User: What is the target, and where does the binder sit?

Model: It is VapC, a bacterial ribonuclease. The binder, a nanobody, is modelled against a largely helical surface with both acidic and hydrophobic patches. The structures and outcomes here come from a structural model: likely, but unverified, predictions.

User: The target sequence is: MVLIDTNIAVSLWVENDWTHAARRLLEKDSDWRTESFALIEFANVMATYVRMGMTSEREALSQLDEVEAFLSPGSTIVSHPQALSMAIAYKVLVYDARFLVAARKLGVKLVTEDAALRRAAPELTQSLNEALAA

The starting nanobody is: QVQLQESGGGLVQAGGSLRLSCAASGSIFSFGVMGWYRQAPGKQRELVAHSLSDGRTNYADSVKGRFTISRDNAKNTVYLQMNSLKPEDTAVYYCNAGEEKNQMLQADYWGQGTQVTVSS

Co-folded model of the target and the binder:
């Protein structure tokens, strides 16, 4: 079971420096889980890419459909009060705290390439390379 | 607050050249893509060109070979060199920039536009 944030999900659909490692992690463990905010954030990223001429609306809608089909079975909604408490305690945005609550709930580390988030919550997070080495 | 400052527009004869520039300020993040759109009266806004921070470029078919986009990442500035201008290039040209965090475009910003008029 692999818990990921939006950054890792985007790496599978939009080529970047982490795409190779994300694909290898998917080959190692296909049971990908996330927090429900990831799909909202992915849609926002796709809207930005369309407005910047990086992709078309038709293609962005197709990619969103694929991501939703891939992540929805493993997507969960966390407690809003727990997300608020964790955001205050770890001094992170509530959006990021939702993923940290999911990590604690599932008993696994969140896989994320957000270095600031890993510094804020090292016991709840890991990098792609750390997840591959486990 | 992110601000985009466009310059270089104006009136030019067909066959002439103009150089547009646009500087972005007010962000602590990098801009993963910067580009130019244009809108002629009564038409939809269309992509002209964009440049990624890694040097990759894309152009609309109608401007390929005539327009060249470039950027200075240190200054957060994008340029559009427009050669062999045609009356059909007459439009308001808008600069845009996609703010990048963790290799994802998170937000996009737009300039106020600069008028380019190509007379026959």

How do I follow the residues?

Model: Numbering is sequential along each chain, not by antibody convention. Substituted residues are the nanobody's, and the partners they touch are the target's. Position 33 is in CDR1, 50 and 52 in CDR2, and 96 to 108 in CDR3. Each round modifies the incumbent, the best design so far.

User: What does H50Y/Q103V/D108S do?

Model: His50 hydrogen-bonds to Met52's backbone, Gln103 to Asp17, and Asp108 forms a salt bridge with Arg51. The variant is predicted to bind worse. All three polar links disappear, and the remaining packing apparently cannot compensate.

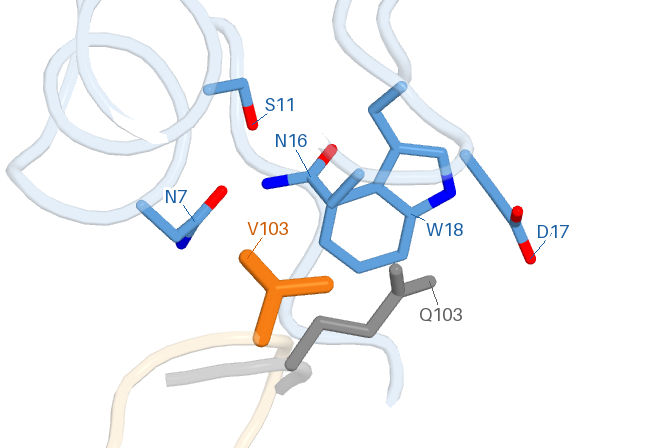
Q103V near target Asn16, Asp17 and Trp18, with the old side chain gray, the new one orange and target residues blue. Throughout, dashed lines are the polar contacts of just the one model drawn; the description keeps to bonds found in a majority of the models.

User: And G98Y/N102G?

Model: Gly98 grazes Met52, while Asn102 hydrogen-bonds to Asn7 and Asp114. The modelled interaction gets much weaker, with no reliable pose. Tyrosine may crowd the interface, and glycine offers Asp114 no side chain.

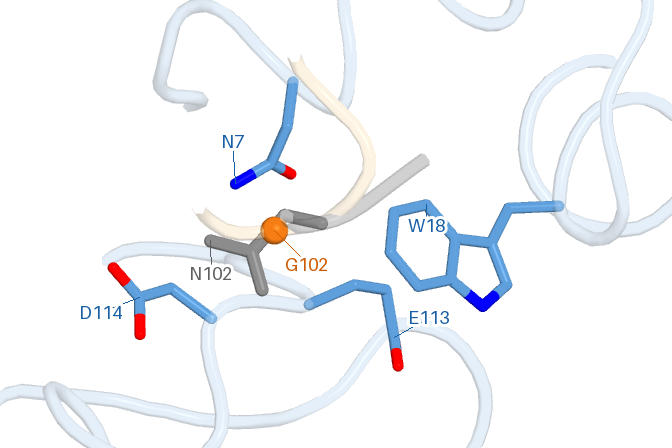
N102G near target Asn7, Trp18 and Asp114.

User: What about Q103M/L105T?

Model: Gln103 bonds to Asp17, and Leu105 rests against Thr48, Tyr49 and Met52. This pair underperforms badly in silico and cannot be placed confidently. Methionine probably forfeits the hydrogen bonds, while threonine is small and polar for that greasy patch.

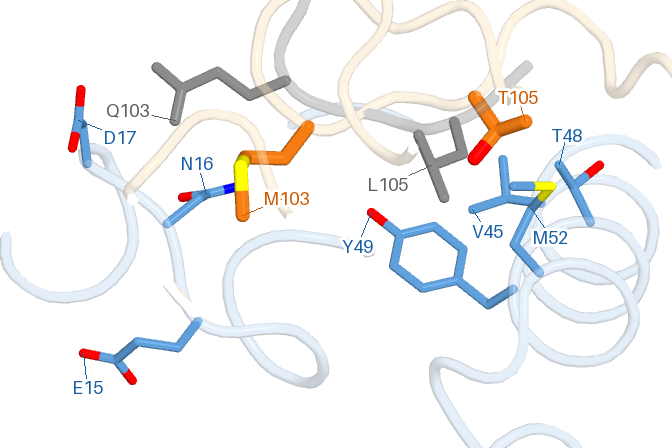
Q103M/L105T overlaid on the earlier pose, near target Asp17, Tyr49 and Met52.

User: H50V/G98Y?

Model: His50 contacts the stretch from Met52 to Met54, and Gly98 skims Met52. Predicted binding is far worse, with no dependable pose. Valine cannot make histidine's hydrogen bond, though the recurring tyrosine is also suspect.

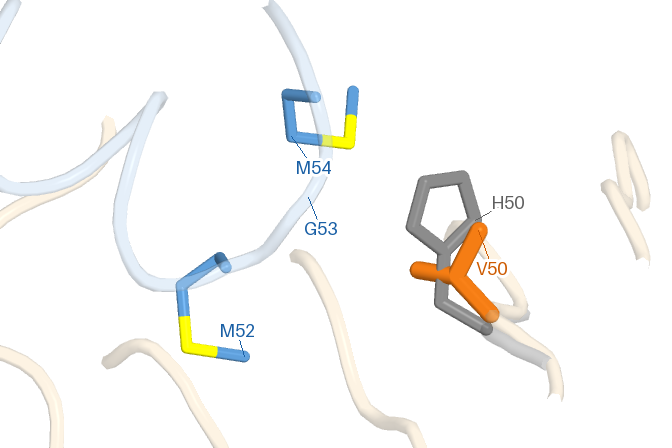
H50V overlaid on the earlier pose, near target Met52, Gly53 and Met54.

User: How does V33L/L105I fare?

Model: Val33 touches Met52 and Met54; Leu105 touches Thr48, Tyr49 and Met52. The modelled interaction weakens sharply. Leu33 keeps both partners, and Ile105 trades Met52 for Met54 and gains a backbone hydrogen bond to Tyr49. These contacts do not explain so large a drop.

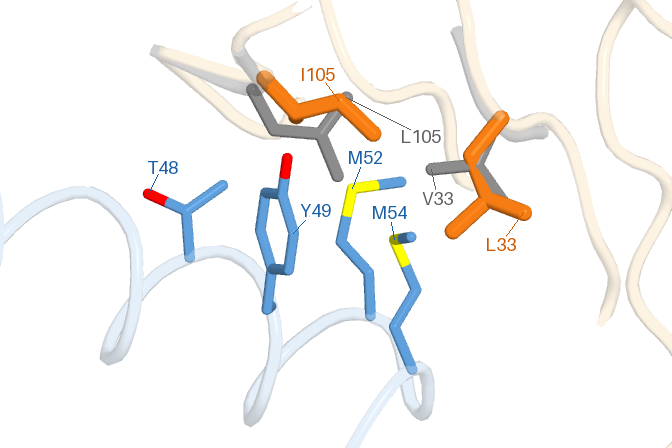
V33L/L105I near target Thr48, Tyr49, Met52 and Met54.

User: What happens with M104Y/D108Q?

Model: Met104 nestles against Asn7, Val10 and Val45, while Asp108 pairs with Arg51. The design is predicted to bind much worse, and its placement is uncertain. A rigid ring may not fit where flexible methionine does.

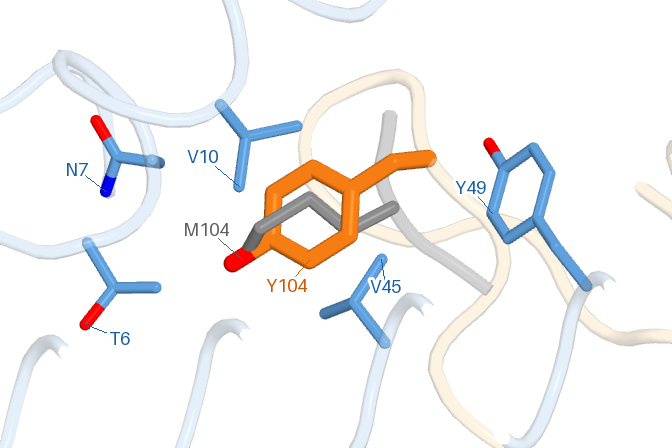
M104Y near target Asn7, Val10 and Val45.

User: And M104S/D108Q?

Model: The same contacts are at stake. This version also underperforms heavily in silico, without a trustworthy pose. Serine could leave the space by the valines unfilled, but both rounds share Gln108, so position 104 cannot take sole blame.

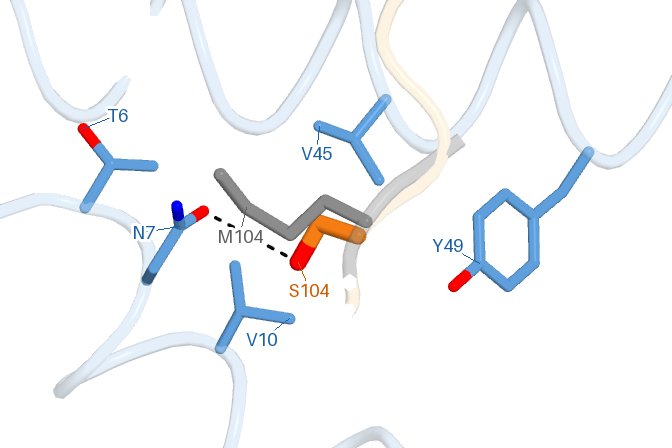
M104S near target Asn7, Val10 and Val45.

User: What about A97L/N102D/L105M?

Model: Ala97 brushes Met52, Asn102 bonds to Asn7 and Asp114, and Leu105 lies on the Tyr49 patch. The modelled interaction gets far weaker. Leu97 adds little, Met105 retains only Tyr49, and Asp102 loses its hydrogen bonds and sits near Asp114, where like charges probably repel.

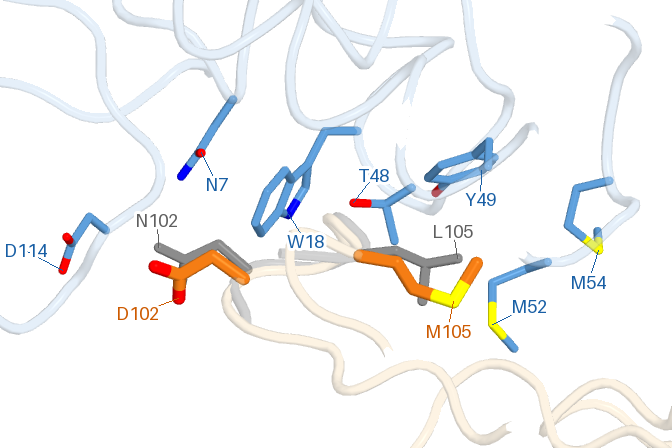
N102D/L105M near target Asn7, Tyr49, Met52 and Asp114.

User: L52K/G98K?

Model: The nanobody's Leu52 leans on Met54, and Gly98 lies just by the target's Met52. Binding is predicted to be much worse, and no convincing pose emerges. Charged lysines likely suit these methionines poorly.

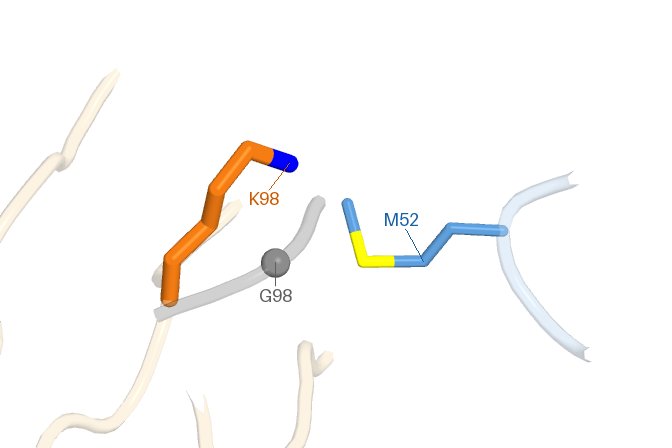
G98K near target Met52.

User: What does Q103F/L105I/A107D do?

Model: Gln103 bonds to Asp17, Leu105 covers Tyr49 and Met52, and Ala107 grazes Thr48. The trio underperforms severely in silico, leaving the pose unresolved. Lost hydrogen bonds, altered branching or the added charge could each contribute.

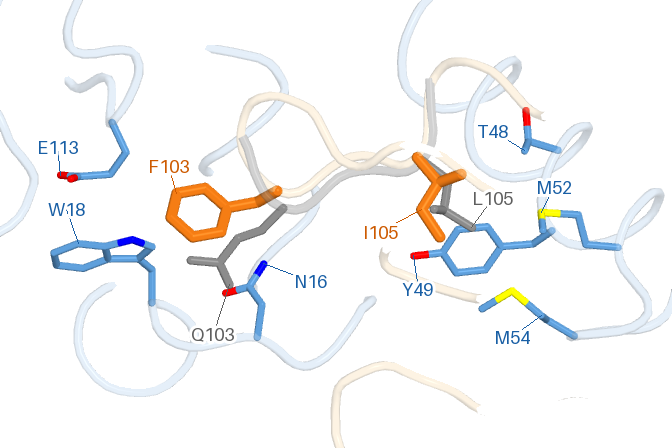
Q103F/L105I near target Trp18, Tyr49 and Met52.

User: And Q103G/D108E?

Model: Gln103 lies along Asn16, Asp17 and Trp18; Asp108 touches Thr48, Arg51 and Met52. The modelled interaction becomes far weaker. Gly103 makes only glancing contact, and Glu108 keeps the Arg51 salt bridge but leaves Thr48 and Met52. That bridge evidently cannot offset the other losses.

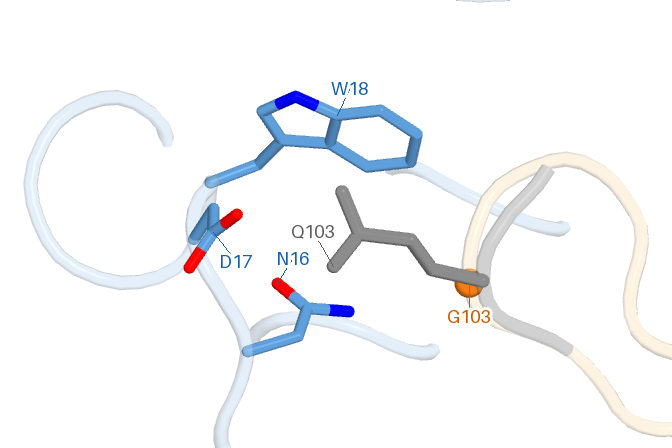
Q103G near target Asn16, Asp17 and Trp18.

User: How about A97V/G98S/Q106E?

Model: Ala97 and Gly98 skim Met52, and Gln106 makes a backbone hydrogen bond to Asn44. The variant underperforms in silico. Ser98 now packs against Met52 and the Asn44 bond survives, but Glu106 lies near Glu41, a plausible source of repulsion.

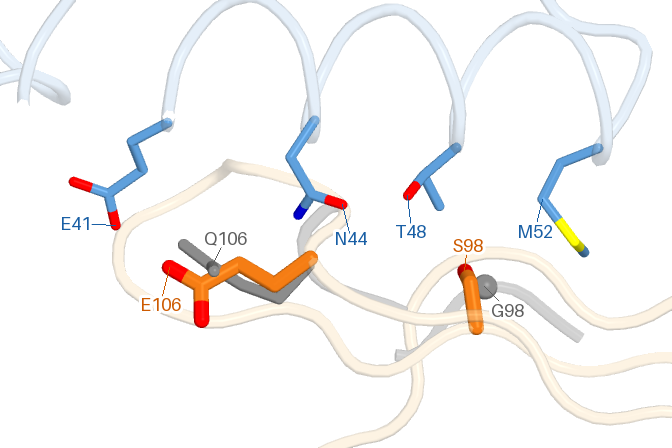
G98S/Q106E near target Glu41, Asn44 and Met52.

User: M104L/L105Y?

Model: Met104 contacts Asn7, Val10 and Val45; Leu105 contacts Thr48, Tyr49 and Met52. This design is predicted to bind far worse. Leu104 keeps those partners and adds Val14, while Tyr105 abandons Thr48 and Met52 for Met54. Several neighbouring contacts go too, suggesting a disturbed fit.

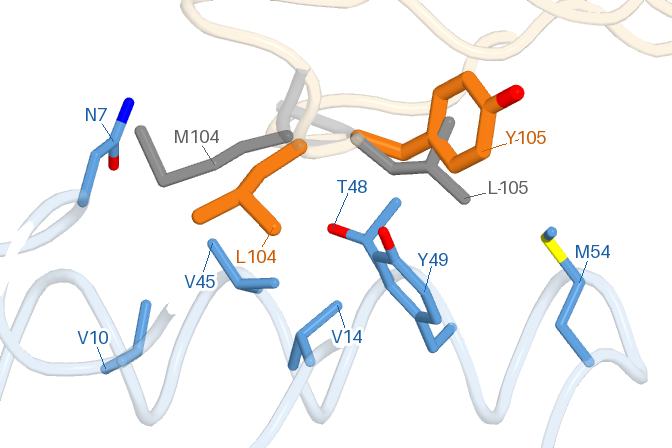
M104L/L105Y near target Val10, Val14, Tyr49 and Met54.

User: What about H50Q/G98A/N102R?

Model: His50 bonds to Met52's backbone, Gly98 grazes Met52, and Asn102 bonds to Asn7 and Asp114. The modelled interaction gets stronger, making this the incumbent. Gln50 preserves the hydrogen bond, and Ala98 settles against Met52. Arg102 forms salt bridges with Asp5, Glu41 and Asp96 and touches Phe99. A long, positive side chain in that acidic cluster is the likeliest explanation, though no variant isolates it.

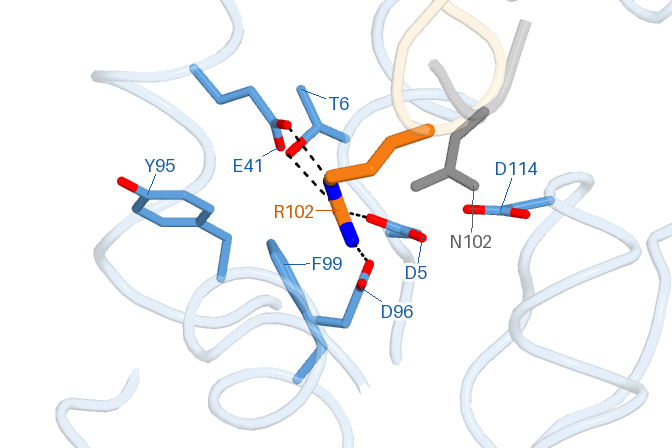
N102R near target Asp5, Glu41, Asp96 and Phe99, with the old binder overlaid on the new pose.

User: What does A97W/R102F/D108W do from there?

Model: Ala97 brushes Met52, Arg102 engages the acidic cluster, and Asp108 pairs with Arg51. The variant greatly underperforms the incumbent in silico and has no reliable pose. Phenylalanine cannot form salt bridges, and the tryptophans may be too bulky.

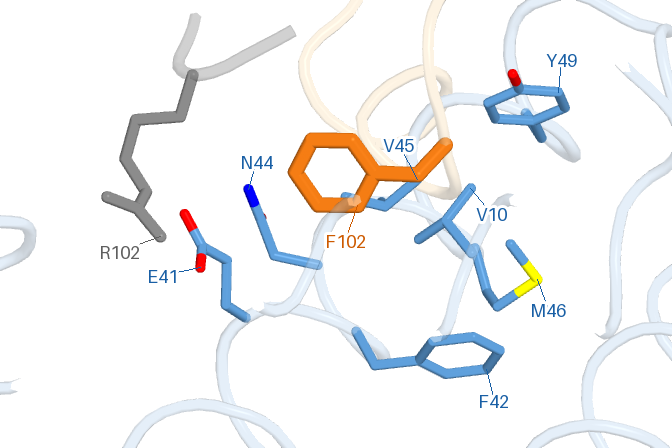
R102F overlaid on the earlier pose, near target Val10, Glu41 and Val45.

User: And M104R/L105G?

Model: Met104 now touches Thr6, Asn7, Val10, Glu41 and Val45, and Leu105 touches Tyr49 and Met54. Predicted binding is much worse, with no confident placement. Arginine probably brings charge among the valines, while glycine removes hydrophobic packing.

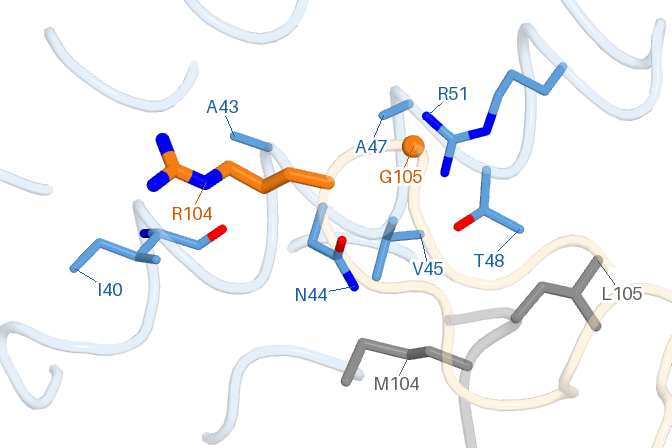
M104R/L105G overlaid on the earlier pose, near target Asn44, Val45 and Thr48.

User: How does N96M/D108N fare?

Model: The nanobody's Asn96 rests on Met52, and Asp108 touches Met52 and pairs with Arg51. The pair outperforms in silico and becomes the incumbent. Met96 stays on Met52, perhaps as a better hydrophobic match, while Asn108 gives up the salt bridge and packs against Thr48 and Met52. The nanobody's Arg56 also gains a salt bridge to Asp17, and Gln50 loses its hydrogen bond, so the cause is hard to assign.

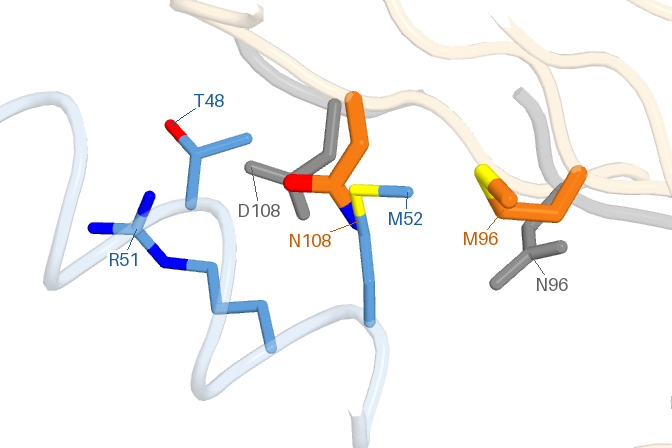
N96M/D108N near target Thr48, Arg51 and Met52.

User: M96Q/A107W/N108P?

Model: Met96 lies on Met52, Ala107 skims Thr48, and Asn108 touches both. The modelled interaction gets much weaker, and no dependable pose remains. Tryptophan may crowd Thr48, proline may distort the loop, and glutamine is less hydrophobic than methionine.

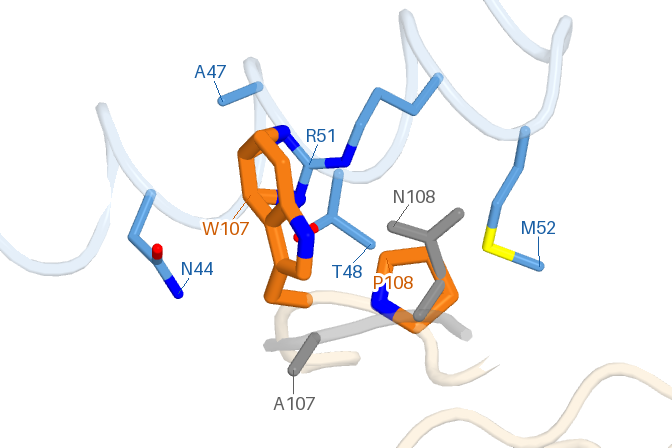
A107W/N108P overlaid on the earlier pose, near target Thr48, Arg51 and Met52.

User: Which design comes out best?

Model: The one carrying H50Q/N96M/G98A/N102R/D108N. It is predicted to bind far better than the start, with a confidently modelled interface.

Its sequence is: QVQLQESGGGLVQAGGSLRLSCAASGSIFSFGVMGWYRQAPGKQRELVAQSLSDGRTNYADSVKGRFTISRDNAKNTVYLQMNSLKPEDTAVYYCMAAEEKRQMLQANYWGQGTQVTVSS

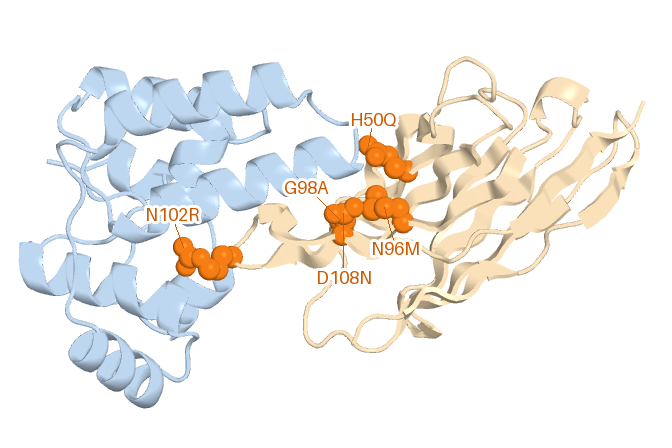
The final complex, with the target pale blue, the binder pale orange and side chains that differ from the start as orange spheres.

User: So what does this target want from a binder?

Model: The predictions favor a CDR3 that serves both the acidic cluster and the hydrophobic surface. Arginine at 102 reaches the target's Asp5, Glu41 and Asp96. Methionine at 104 fits against Val10 and Val45, leucine at 105 covers Tyr49 and Met52, and neutral glutamine at 106 hydrogen-bonds to Glu41 and Asn44. The nanobody's Val33, Tyr37, Met96, Ala98 and Asn108 gather around the target's Met52, and a salt bridge to Arg51 appears dispensable.

They disfavor acidic side chains at 102 and 106, large ones at 98, and replacing Gln103, Met104 or Leu105, even conservatively. Every round changes several residues, so these preferences for individual positions remain inferences.